Biochemist: Which surface of the target does the binder cover?

Structural biologist: The target is a tail protein, possibly just one domain of it. The binder, a nanobody, covers a largely nonpolar helical face and reaches the loops at its edges. The structures and effects we discuss are a model's predictions, plausible but never checked by measurement.

Biochemist: Here is the target: MSNETDNVITLETPIKRGEQLINSVTLMKPNAGTLRGLSLASVANADVDALIKVLPRITSPSLTEQEVGALDLVDMVALAGKVVGFLSPASAQ

And the starting nanobody, numbered sequentially along the chain: QVQLQESGGGLVQAGGSLRLSCAASGSTSGILVMGWYRQAPGKQRELVAAILVTGSTFYANSVKGRFTISRDNAANTVYLQMNSLKPEDTAVYYCNVQRRLPSGSFKNYWGQGTQVTVSS

Folding the sequences together gives this model.
Amino acid sequence: MSNETDNVITLETPIKRGEQLINSVTLMKPNAGTLRGLSLASVANADVDALIKVLPRITSPSLTEQEVGALDLVDMVALAGKVVGFLSPASAQ
Amino acid sequence: QVQLQESGGGLVQAGGSLRLSCAASGSTSGILVMGWYRQAPGKQRELVAAILVTGSTFYANSVKGRFTISRDNAANTVYLQMNSLKPEDTAVYYCNVQRRLPSGSFKNYWGQGTQVTVSS
């Protein structure tokens, strides 16, 4: 099954890395180890500081904290929604 | 399909207030984010405020302290209270809903927009 492509977010403002542009990122579902050193409540509530720490761990290509902190707000909100979605039961649909 | 019904725009003097409403109907399960965007003539559309299903809120720096986003979860309705309005807040305001489909796909729905005009 190819449901992993459903976790791709196309950035409204691509991230520039030298000559390359990052136009999209894939979010990977976090596990407990992914959240080590972070407050689960802060991540689940989409706190910006928590998102800056967790998104580098769950994005492909892996974003830096600096890149996450510089995201256009539209893109940050889109990523935050996905993070919250991973932490919600699928049956809530 | 999610259908969005916006209301509350209009003409107001600088320093005044308006309250925008947007009700979501149809397939409303899986709504993760509800928000307001605006676009002034000749400018790019920008996010004004968003509220996540968790209640967490995000605001553009230009509106912090003046605008408040809130939602009524039972009615799937998002509100934007706009206080201390300035002429630079003049724009078409759009409601946006981001929904997670059962497949895990991410989909955005947009309202038709409501004009807010702030006279000096």

Each mutant is made from the current lead and compared with it. Take Q98D, in the binder's CDR3, where Q98 only grazes target A78. How does it affect affinity?

Structural biologist: There is no discernible effect on predicted affinity, so the starting design remains the lead. D98 brushes target K82 instead. The charges are complementary, but the contact is probably too marginal to matter.

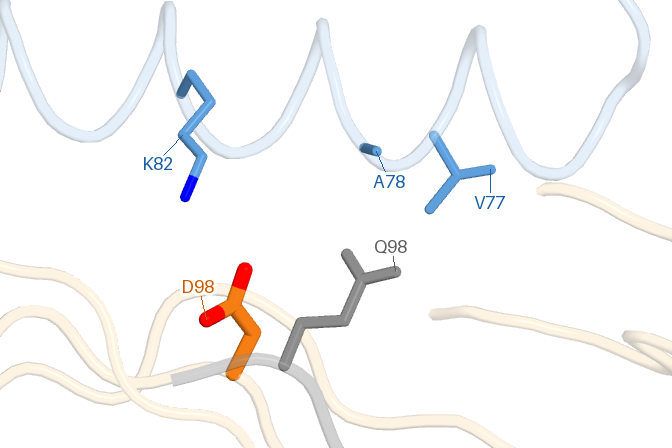
Q98D near target V77, A78 and K82, with the old side chain gray, the new one orange and target residues blue. These views use one predicted model apiece and draw its polar contacts as dashes; the description keeps to bonds found in a majority of the models.

Biochemist: Now L32F with F58L. In CDR1, L32 rests on target G85, and in CDR2, F58 lies against target L73 and V77. Is binding increased, decreased or unchanged?

Structural biologist: Decreased, in the prediction, and the model cannot place this mutant reliably. A rigid ring at 32 may fit poorly against the helix, or leucine at 58 may cover less of the hydrophobic patch. We can't separate the two.

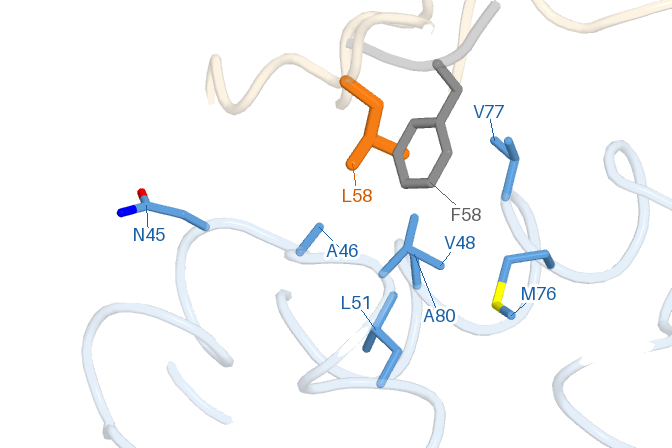
F58L with target N45, A46, V48, L51, M76, V77 and A80.

Biochemist: S103 in CDR3 skims target N3 and D6. Does S103T make the binder less sticky?

Structural biologist: No, it is predicted to be about equally sticky, and the lead stays. T103 makes no lasting contact with the target, which suggests the serine contributes little.

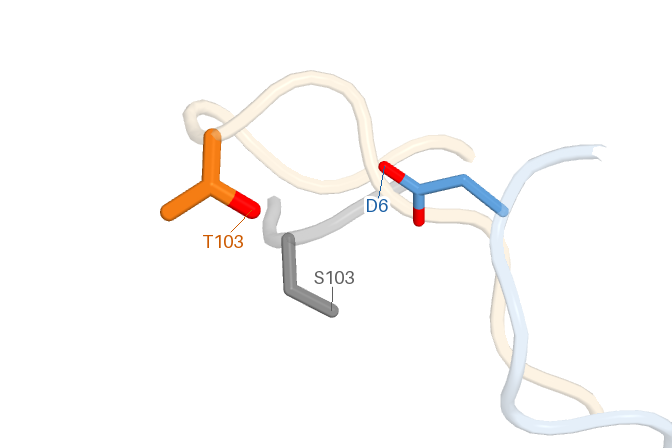
S103T beside target D6.

Biochemist: S56 in CDR2 hydrogen-bonds to the backbone of target N45, and Q98 grazes target A78. Will the target be bound less tightly after S56F and Q98E?

Structural biologist: Yes, less tightly by the model, which finds no convincing arrangement for the complex. Phenylalanine has no hydroxyl to make that hydrogen bond. Since an acid at 98 is tolerated in Q98D, I suspect S56F, though glutamate isn't tested alone.

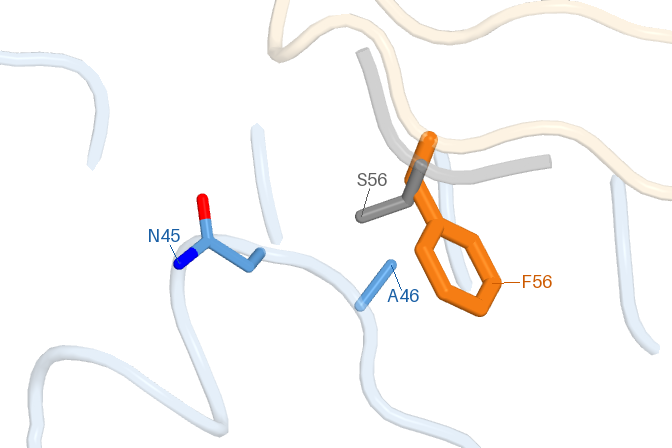
S56F beside target N45 and A46.

Biochemist: What's the likely effect of L32I with F106W? L32 rests on target G85, while F106 in CDR3 only brushes target D6 and K82.

Structural biologist: Likely a large gain in binding, and this mutant becomes the current lead. I32 sits against target G81 and V84, and W106 lies across target G81, K82 and G85. Binder R100 also settles against target G85, and binder P102 against target Q93.

Glycines have no side chain, so they leave a shallow, open stretch on the helix. A broad indole and a branched aliphatic group plausibly cover it more snugly than the old pair, but neither mutation can claim the gain alone.

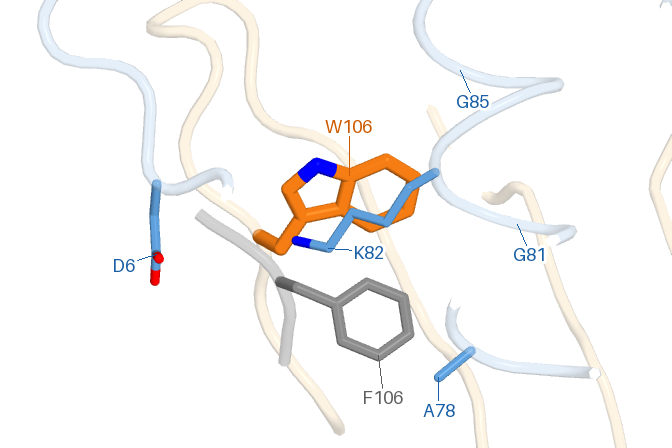
F106W with target D6, A78, G81, K82 and G85.

Biochemist: On that lead, evaluate P102F with G104L, both in CDR3. P102 leans on target Q93, and G104 is just within reach of target D6.

Structural biologist: Predicted affinity decreases. Yet F102 lies along target S91, A92 and Q93, with a main-chain hydrogen bond to S91, and binder R100 bonds to the backbone of target G85 and P89. L104 finds no stable partner. The contacts don't explain the loss. Perhaps the loop needs the turn geometry that proline and glycine allow.

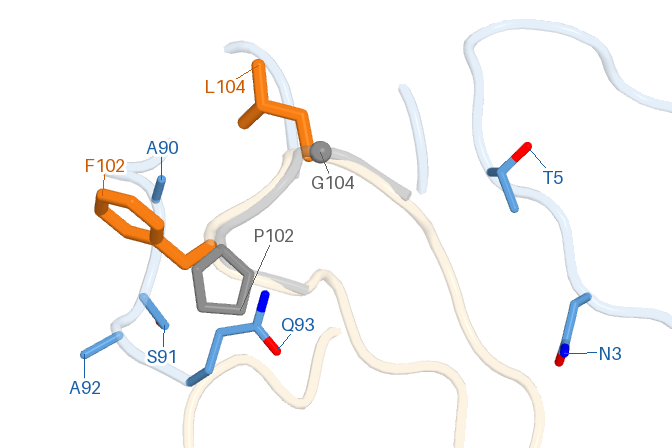
P102F and G104L with target N3, T5 and A90 through Q93.

Biochemist: How would you classify V53D with Q98P? V53 in CDR2 has only a glancing contact with target V84, as Q98 does with target A78.

Structural biologist: Predicted binding is greatly decreased, with no trustworthy placement of the binder. Aspartate brings a charge close to a nonpolar surface, while proline removes a backbone NH and may distort the base of CDR3. Either could be responsible.

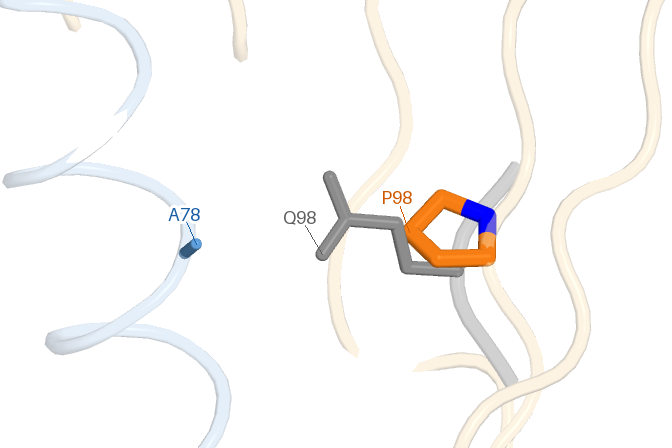
Q98P near target A78, with the mutant overlaid on the lead's pose.

Biochemist: F58 lies against target L73 and V77, and S103 has no regular partner in this lead. Is the binder less sticky with F58W and S103G?

Structural biologist: Yes, it is predicted to be much less sticky. W58 spreads over target A46, V48, L51, L73, M76 and V77, and G103 stays clear of the target. But binder L47 loses target V74, binder T54 loses target V84, and binder P102 loses target Q93. The bigger ring may shift the whole binder, although glycine could also loosen CDR3. A residue can touch more of the target while the design gets worse.

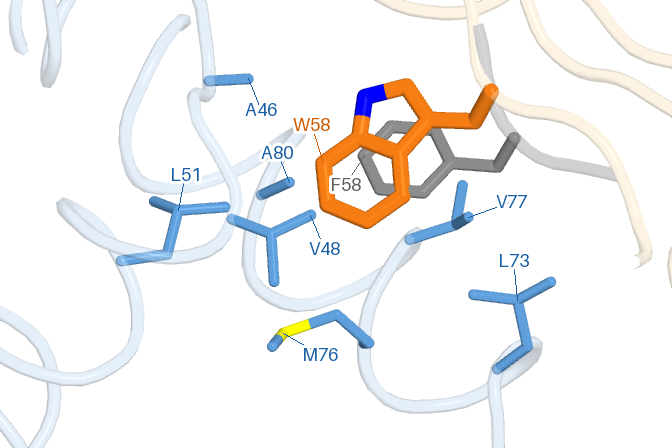
F58W among target A46, V48, L51, L73, M76, V77 and A80.

Biochemist: Will the target be held less tightly after S56Y and L101A? S56 has its hydrogen bond to target N45, and L101 in CDR3 makes no consistent contact.

Structural biologist: Yes, less tightly, according to the model. Y56 lies along target N45 through V48 and hydrogen-bonds to the V48 backbone instead. Among other shifts, binder L52 loses target A80, binder T54 loses target V84, and binder P102 loses target Q93. As with S56F, a ring may be too bulky here, though L101A could contribute.

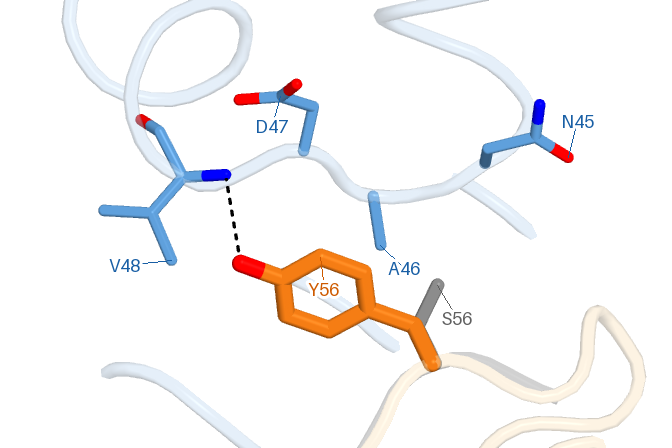
S56Y with target N45, A46, D47 and V48.

Biochemist: What should we expect from L52G with S56I? L52 in CDR2 rests on target A80, and S56 bonds to the target N45 backbone.

Structural biologist: Likely a large loss in binding, and the model settles on no clear pose. Glycine removes a hydrophobic contact and isoleucine removes the hydroxyl, so CDR2 probably gives up footholds at both positions.

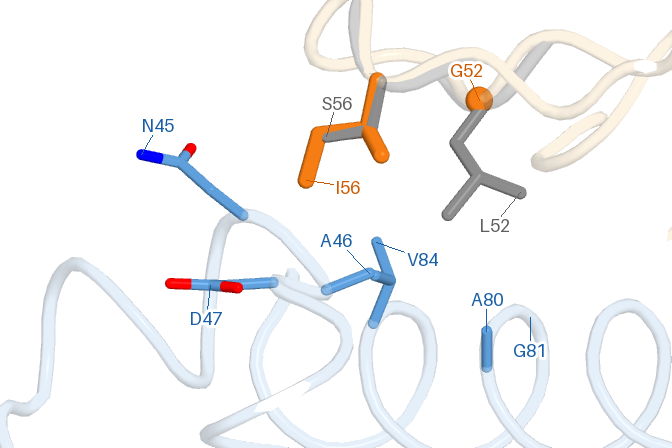
L52G and S56I overlaid on the lead's pose, with target N45, A46, D47, A80, G81 and V84.

Biochemist: Evaluate V53K with F58P. V53 grazes target V84, and F58 covers target L73 and V77.

Structural biologist: Predicted affinity falls sharply, and the binder's position becomes uncertain. Proline takes away the aromatic ring and fits badly in a beta strand. Lysine, like aspartate earlier, puts a charge at 53, but each comes with a proline elsewhere, so the case against charge is only suggestive.

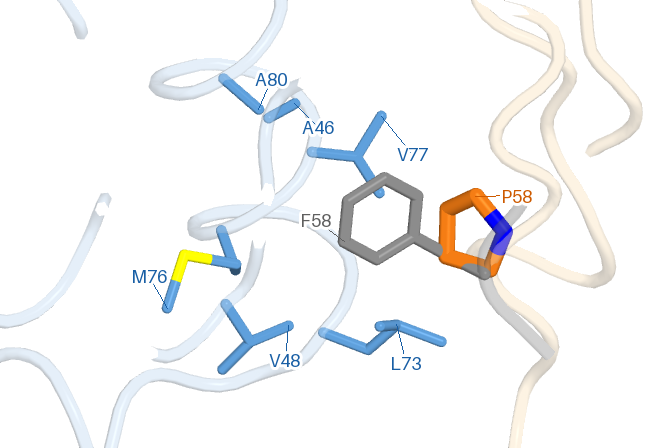
F58P with target A46, V48, L73, M76, V77 and A80.

Biochemist: P102 leans on target Q93, and S103 has no regular partner. With P102Q and S103H, does binding rise, fall or hold?

Structural biologist: It is essentially unchanged in the prediction, so we keep the lead. Q102 has no persistent contact, and H103 just reaches target E4. The proline and its contact seem dispensable, which points to G104L or the bulk of F102 in that earlier pair.

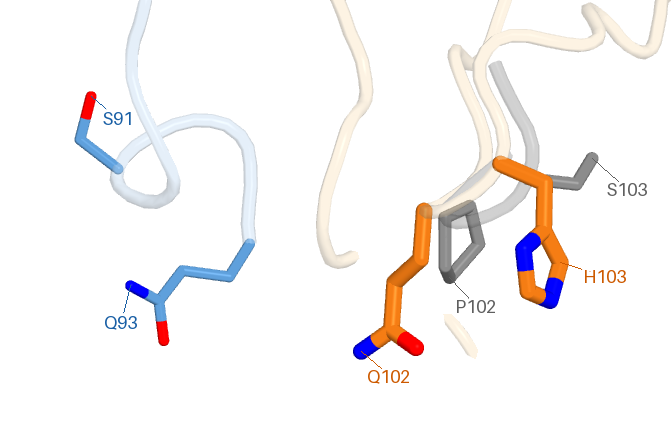
P102Q and S103H with target S91 and Q93.

Biochemist: I32 sits against target G81 and V84. Does I32E make the binder less sticky?

Structural biologist: Yes, far less sticky in the model, which can no longer dock it with confidence. This mutation stands alone, so the attribution is clear. A carboxylate there would presumably have to shed water against glycine and valine, with no compensating charge.

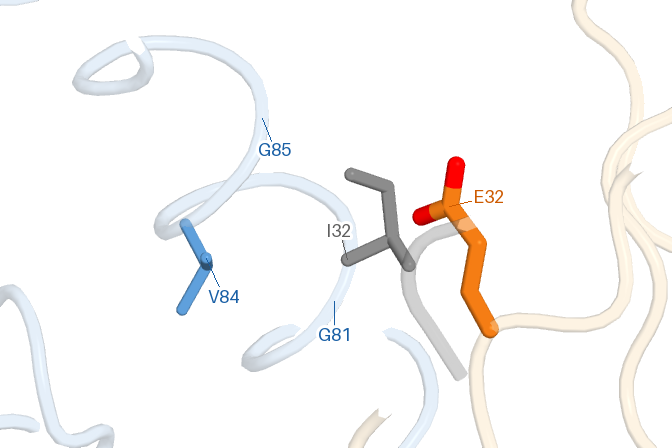
I32E with target G81, V84 and G85.

Biochemist: Will the target be bound less tightly after V53L and S56T? V53 grazes target V84, and S56 bonds to the target N45 backbone.

Structural biologist: No, more tightly, by prediction, and this becomes the current lead. T56 keeps the hydrogen bond, while L53 lightly touches target S88 and Q93. Binder F58 adds target A80, and binder P102 lets go of target Q93. Threonine retains the small, hydroxyl-bearing character that phenylalanine, tyrosine and isoleucine lack, and its methyl may steady the loop. Leucine keeps 53 nonpolar. Either or both may bring the gain.

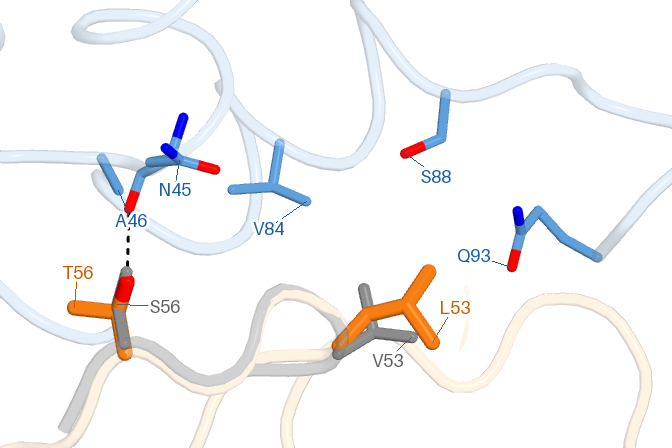
S56T and V53L with target N45, A46, V84, S88 and Q93.

Biochemist: What's the likely effect of I31L? I31, in CDR1, makes no sustained contact with the target.

Structural biologist: Likely a gain in binding, and it is carried into the current lead. L31 doesn't engage the target either, so contacts offer no explanation. It might influence how CDR1 presents its neighbor I32.

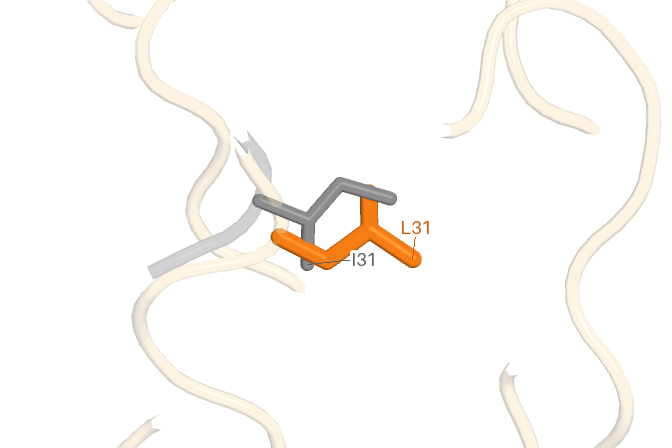
I31L, with no target residue close enough to be drawn.

Biochemist: T54 in CDR2 nestles against target N45 and V84. How does T54D affect affinity?

Structural biologist: Predicted affinity decreases greatly. D54 only skims target A44 and N45, and the V84 contact is gone. Threonine's methyl probably suits that valine, whereas aspartate prefers water.

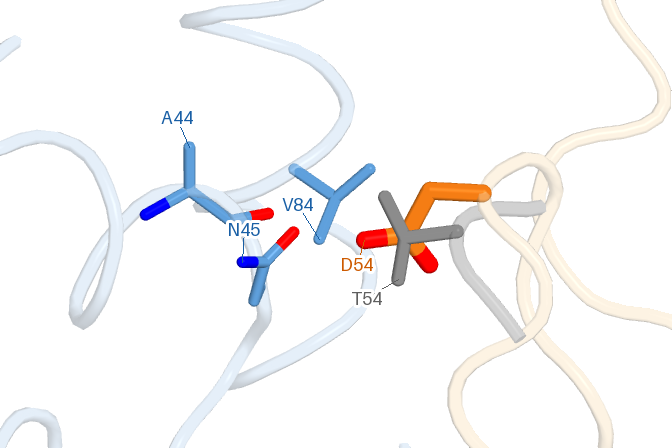
T54D with target A44, N45 and V84.

Biochemist: Classify I32P with S105Q. In this lead I32 covers target G81, V84 and G85, and S105 in CDR3 hydrogen-bonds to target D6.

Structural biologist: Binding is predicted to be greatly decreased. P32 retains only target G85, and Q105 rests against target D6 without the hydrogen bond. Binder R100 loses target G85, though binder V33 picks up target G81 and binder W106 bonds to target N7. Reduced coverage of the helix and the missing bond to D6 are both plausible causes.

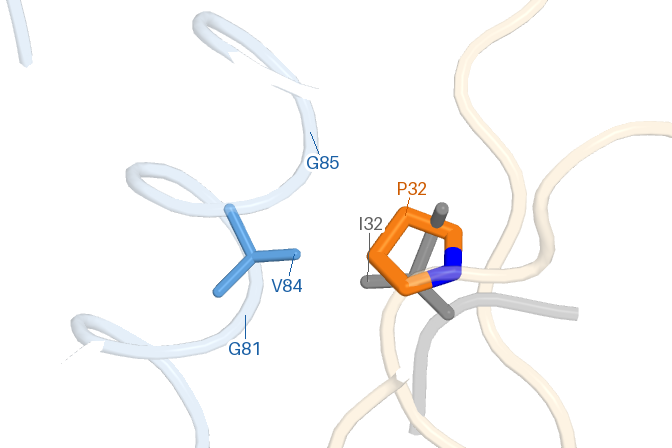
I32P with target G81, V84 and G85.

Biochemist: So which design is best overall?

Structural biologist: The one carrying I31L, L32I, V53L, S56T and F106W. Its predicted binding is far better than the starting design's, and its interface is modelled with confidence: QVQLQESGGGLVQAGGSLRLSCAASGSTSGLIVMGWYRQAPGKQRELVAAILLTGTTFYANSVKGRFTISRDNAANTVYLQMNSLKPEDTAVYYCNVQRRLPSGSWKNYWGQGTQVTVSS

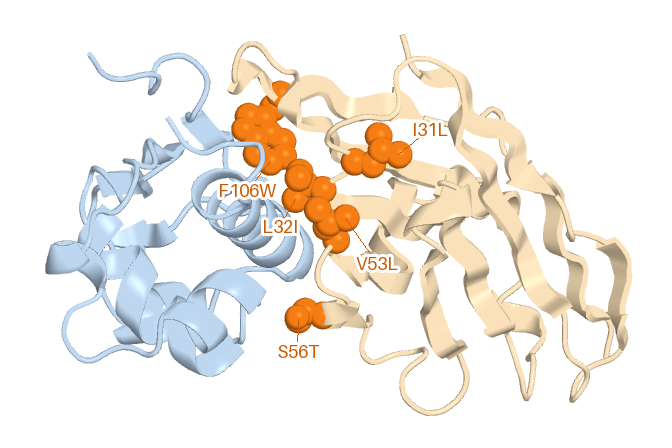
The final complex, with the target pale blue, the binder pale orange and side chains that differ from the start as orange spheres.

Biochemist: What does this target want from a binder?

Structural biologist: The predictions favor close, nonpolar coverage of the helix. Binder I32 and W106, a branched aliphatic and a broad aromatic, cover the target around G81 and G85, with binder R100 alongside. Binder L47, A50, L52 and F58 cover target L73, V74, V77 and A80, and phenylalanine appears to be the best fit of those tried at 58.

At the edges, they favor small hydroxyl-bearing binder residues: T54 against target N45 and V84, T56 bonding to the target N45 backbone, and S105 bonding to target D6. Leucine is favored at binder positions 31 and 53 despite little direct contact, while 98, 102 and 103 tolerate some substitutions.

The clearest things to avoid are acids at binder positions 32 and 54. Less certainly, because these mutations come in pairs, the predictions disfavor charge at 53, large or nonpolar side chains at 56, losing the side chain at 52, and proline at 32, 58 or 98.